Biochemist: How does this 94-residue minibinder sit on its target, the ubiquinol-cytochrome C reductase hinge domain-containing protein from Bacillariophycidae?

Target: MEDDEPVDKMADIRKSCVPNCPKPLANYEACKNRIKNKPGASCEIWYYELHHCVDKCVAPKIFAATKE

Starting binder: SDKKLIEEMFKIAKKLVSSKKGSEVAEIALWIISGAAGLISRKSLIKYLEEAKEEEGDRKKIVKALDEYIELVKKRKASKKEALKIMKLIKKLN

Structural biologist: Binder F10 and L30, on helices 1 and 2, cover a hydrophobic stretch between target V58 and T66. Binder E27 forms a salt bridge with target R14, and the loop carrying L39 and I40 runs along target D8 to M10. All structures and outcomes here are predicted rather than measured, and real binding may differ.

Biochemist: What does the binder substitution L39W do?

Structural biologist: It ranks worse than the start, which remains our template, the best design so far. L39 hydrogen-bonds backbone to backbone with target K9 and rests against A65 and T66. Tryptophan may be too bulky there, though the variant has no reliable pose to inspect.

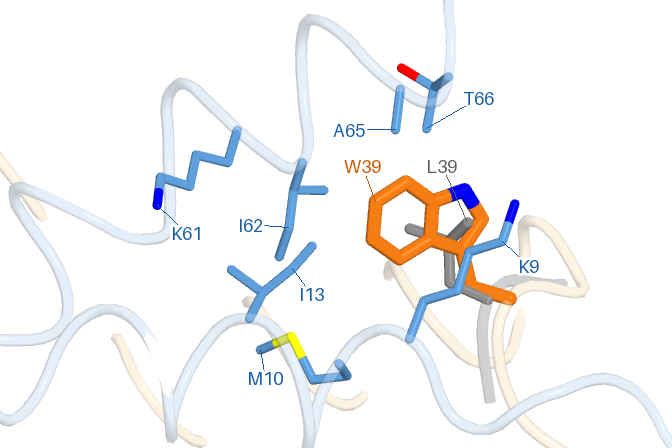
L39W near target K9, A65 and T66, with the old side chain gray, the new one orange and target residues blue. Each close-up shows one of several predicted models, with close polar atoms joined by dashes; the description keeps to bonds found in a majority of the models.

Biochemist: And F10W with S44R?

Structural biologist: They rank level with the template. Tryptophan keeps target F63 but trades I62 and T66 for A59 and P60. On binder helix 3, either residue at 44 only grazes target D8.

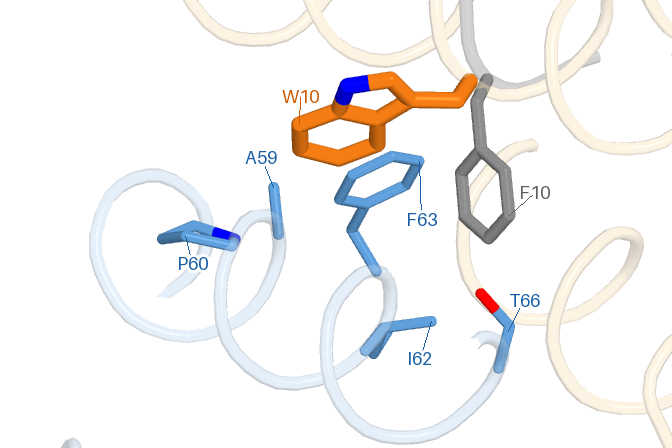
F10W among target A59, P60, I62, F63 and T66.

Biochemist: What about K43R, on helix 3?

Structural biologist: Computed binding hardly moves. Lysine just brushes target D3, whereas arginine forms a salt bridge with it and hydrogen-bonds to the E2 backbone. Binder Y48 loses its hydrogen bond to target D8, perhaps cancelling the gain.

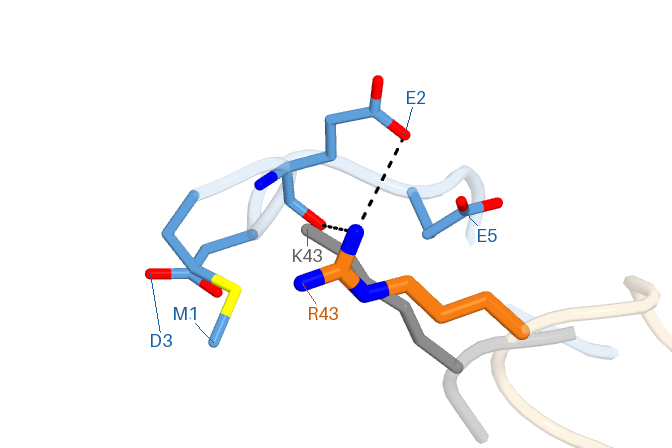
K43R beside target E2 and D3.

Biochemist: How does G57K fare?

Structural biologist: It scores above the template and replaces it. Neither residue at this loop position holds a steady target contact. Binder I6 gains target T66 while E27, L30 and W31 each lose some packing, so the contacts offer no clear explanation.

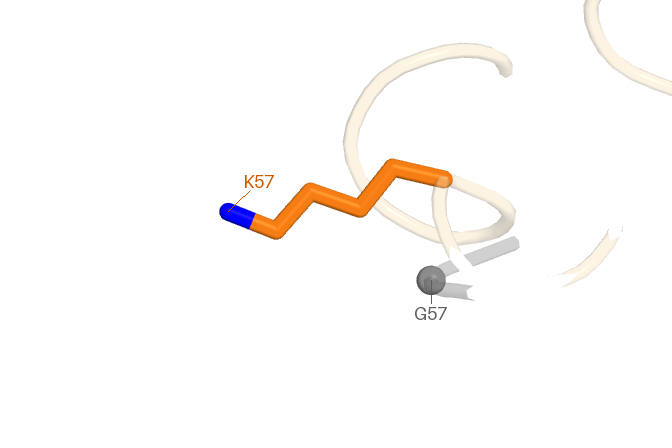
G57K, with the old binder laid onto the new pose and no target residue close enough to draw.

Biochemist: What happens with I33K and I40M?

Structural biologist: Computed binding drops sharply, with no dependable pose. Binder I33, on helix 2, only skims target I62, and I40 lies lightly along target V7 to M10. A charge near that hydrophobic surface may be costly, but either substitution could be responsible.

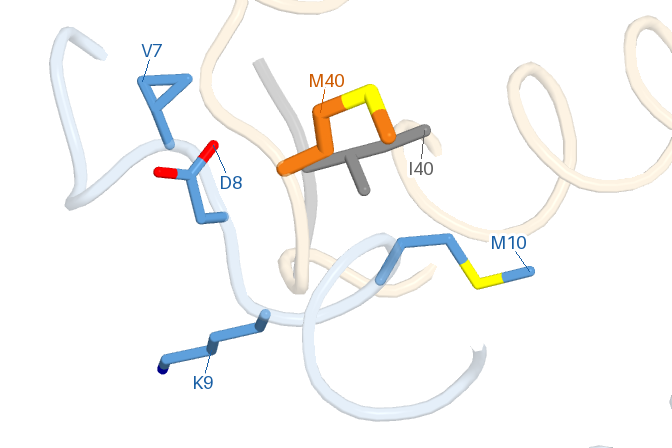
I40M alongside target V7 to M10.

Biochemist: And S34D with R76K?

Structural biologist: That pair ranks far worse and cannot be placed confidently. Binder S34, on helix 2, sits at the edge of target M10 and I62, while loop residue R76 has no lasting contact. Aspartate beside nonpolar side chains is the likelier cause, though this round doesn't isolate it.

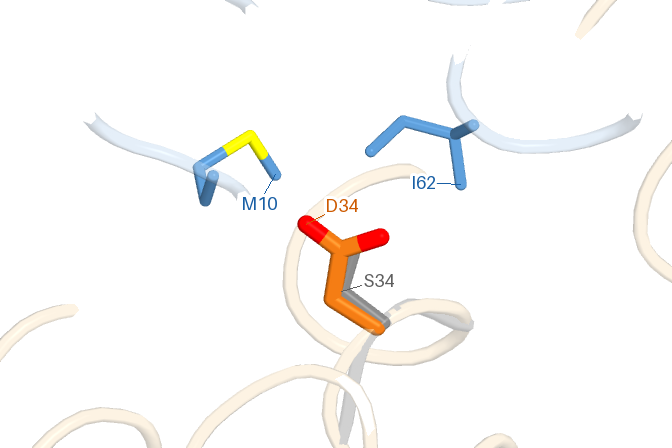
S34D near target M10 and I62, with the variant laid onto the earlier pose.

Biochemist: What of V17A with S23G?

Structural biologist: The variant is far less likely to bind, by the model, and its pose is uncertain. In the template, V17 on helix 1 leans on target D55 and K56, and loop residue S23 on target H52. Trimming both plausibly removes packing and loosens the loop.

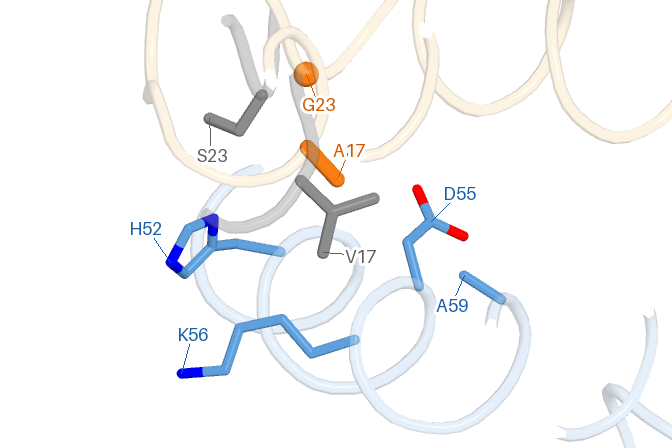
V17A and S23G near target H52, D55 and K56.

Biochemist: And V17M with E27K?

Structural biologist: The ranking is essentially unchanged. Methionine keeps target D55 and swaps K56 for A59. Lysine replaces the salt bridge to target R14 with a like-charge encounter, but meets target H51 and hydrogen-bonds to Y47 and, through backbone, D55. These effects may balance.

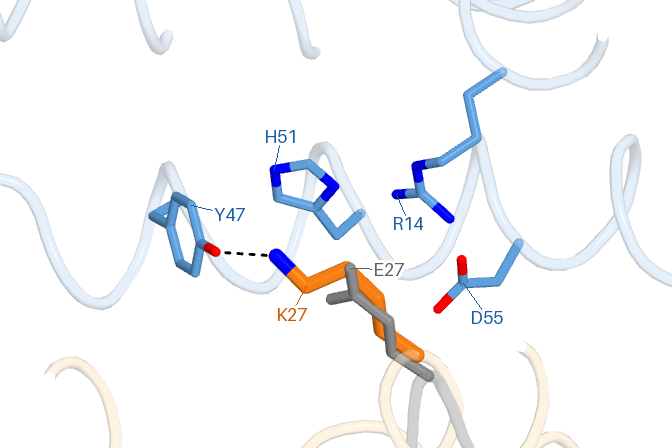
E27K among target R14, Y47, H51 and D55.

Biochemist: How about F10E with E82Q?

Structural biologist: They score about even with the template. Glutamate gives up target I62 and T66 but keeps F63 and adds a salt bridge to K67, which may compensate. Binder position 82, on helix 5, has no steady contact either way.

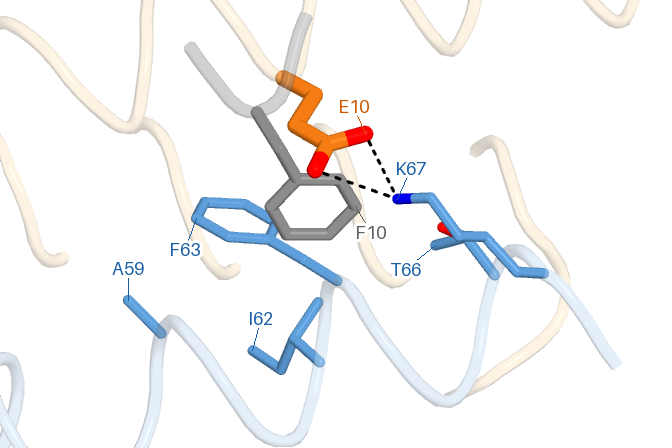
F10E near target I62, F63, T66 and K67.

Biochemist: And F10L with R42V?

Structural biologist: Computed binding goes down, and no pose is trustworthy. Binder F10 covers target I62, F63 and T66, whereas R42 on helix 3 has no stable partner. Since glutamate is tolerated at 10, losing the ring is not a sufficient explanation, and R42V may contribute.

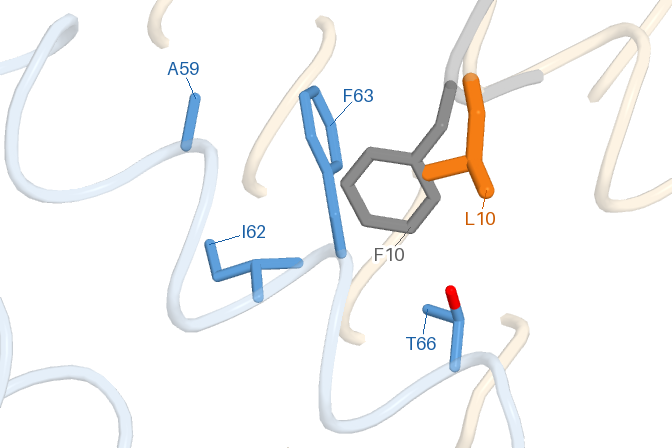
F10L facing target I62, F63 and T66.

Biochemist: What do E24K and E27H do?

Structural biologist: Together they rank better and become the template. Loop residue 24, previously without a steady partner, now lies against target Y48. Binder E27 pairs with target R14 but sits near negative D55; histidine instead nestles against target Y47, Y48 and H51, with a backbone hydrogen bond to D55. Aromatic packing and less repulsion may help, but the pose also shifts, and neither substitution earns sole credit.

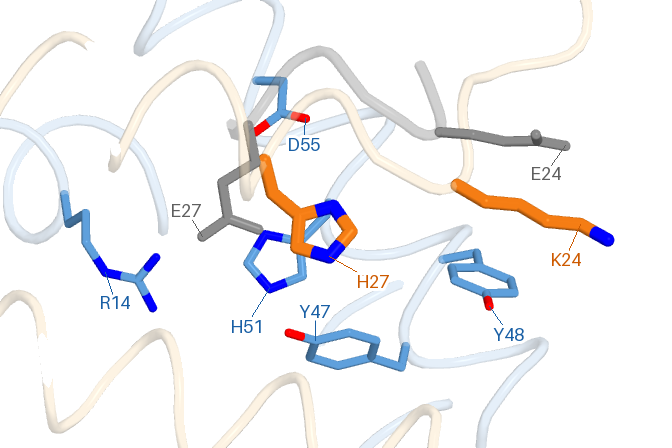
E27H and E24K with target R14, Y47, Y48, H51 and D55.

Biochemist: And E55V, on helix 3?

Structural biologist: It scores below the template. Glutamate hydrogen-bonds to target Y28 and forms a salt bridge with K32. Valine touches target E44, Y47 and Y48, which apparently cannot replace those polar bonds.

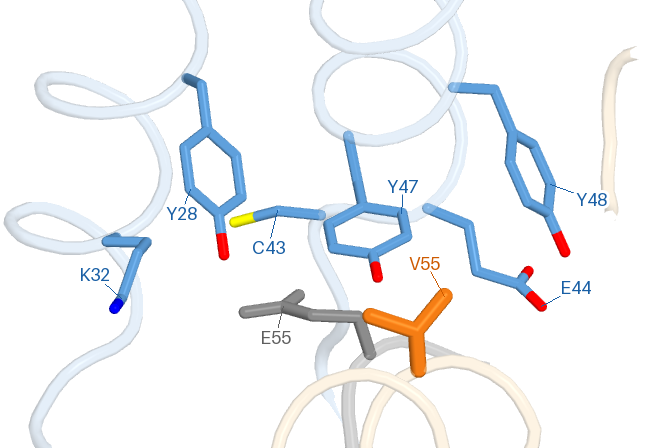
E55V among target Y28, K32, E44, Y47 and Y48.

Biochemist: What about A52M, on the same helix?

Structural biologist: This one ranks worse. Both residues scarcely reach target Y47. Binder H27 gains hydrogen bonds to target H51 and D55 but leaves Y47 and Y48, and binder W31 leaves target H51. The larger side chain may disturb that aromatic packing indirectly.

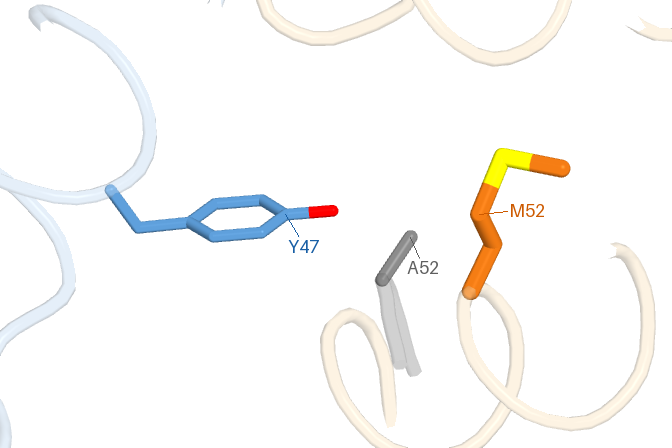
A52M beside target Y47.

Biochemist: How does A37K, on helix 2, compare?

Structural biologist: By the model, it is less likely to bind. Alanine sits against target T66; lysine instead hydrogen-bonds to the backbone of target I62, F63 and A65. Those bonds may not repay the cost of stripping water from its charge.

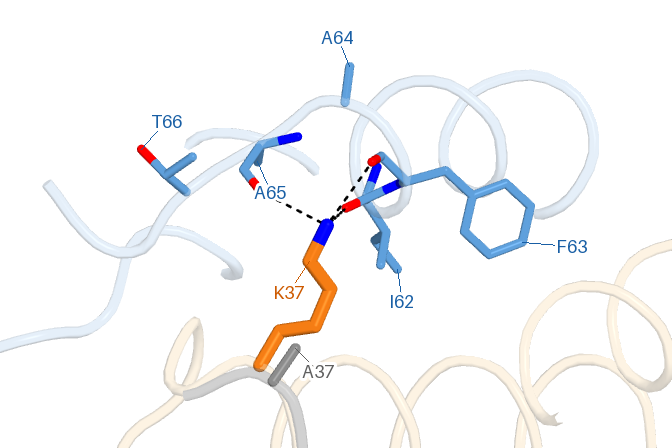
A37K near target I62 to T66.

Biochemist: And L30A with S41T?

Structural biologist: They score far below the template, leaving no credible pose. Binder L30 lies across target D55, A59 and F63, and loop residue S41 hydrogen-bonds to target D8. Alanine may leave a cavity and threonine may crowd the loop, but their effects cannot be separated.

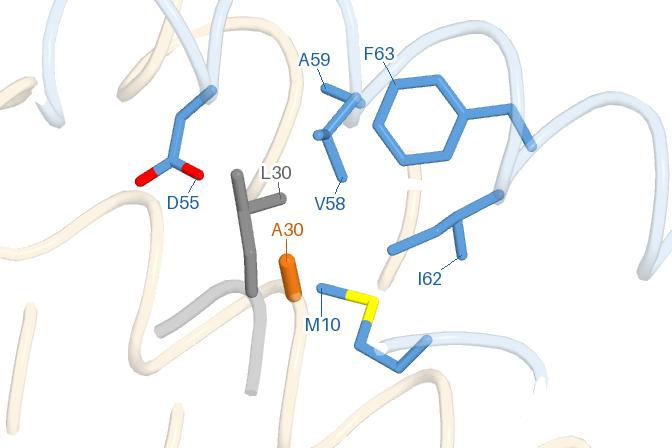
L30A opposite target D55, A59 and F63.

Biochemist: What does I33L do?

Structural biologist: Computed binding goes up, making this the template. Isoleucine has no steady contact here, while leucine reaches target F63, probably because it branches farther from the backbone. Binder F10 also gains target K67, and binder S41 a backbone hydrogen bond to target D8.

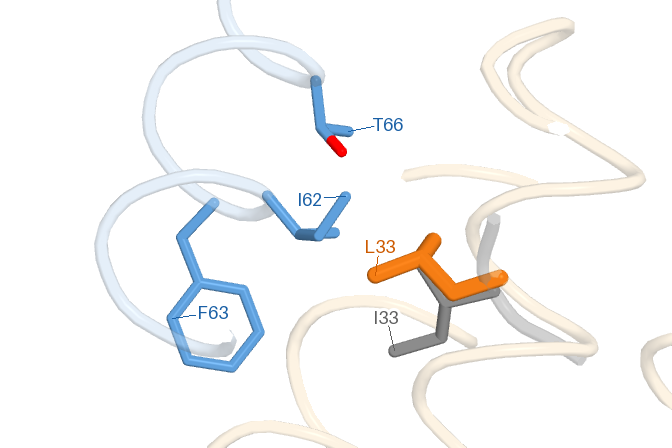
I33L near target I62, F63 and T66.

Biochemist: Which design ranks best overall?

Structural biologist: The one carrying E24K, E27H, I33L and G57K. It ranks far better than the start, with a confidently predicted interface in which binder K57 now touches target G40 and hydrogen-bonds to the A41 backbone.

Final binder: SDKKLIEEMFKIAKKLVSSKKGSKVAHIALWILSGAAGLISRKSLIKYLEEAKEEEKDRKKIVKALDEYIELVKKRKASKKEALKIMKLIKKLN

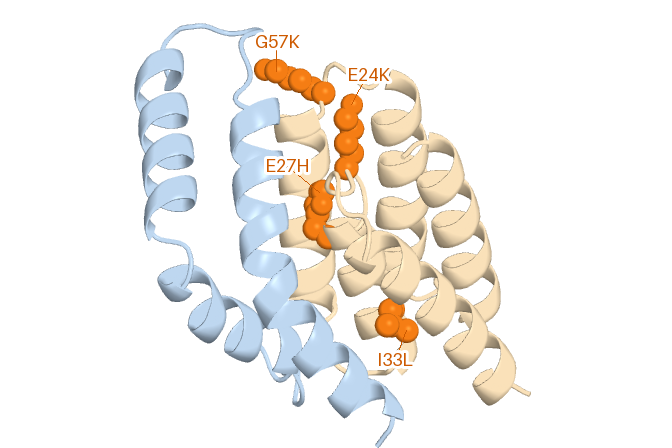
The final complex, target pale blue and binder pale orange, with side chains that differ from the start as orange spheres.

Biochemist: So what does this target want from a binder?

Structural biologist: The predictions favor hydrophobic cover for target F63, with leucines at binder 30 and 33, while position 10 is more permissive. They favor binder H27 together with K24 against the target's Y47, Y48 and H51 patch, and glutamate at binder 55 for target Y28 and K32. They also favor keeping binder L39, I40 and S41 along target V7 to M10, and a side chain such as valine or methionine at binder 17.

They disfavor tryptophan at binder 39, methionine at 52, lysine at 37 and valine at 55. Less certainly, because those substitutions come in pairs, they argue against charges at 33 or 34 and against shrinking 17 or 30.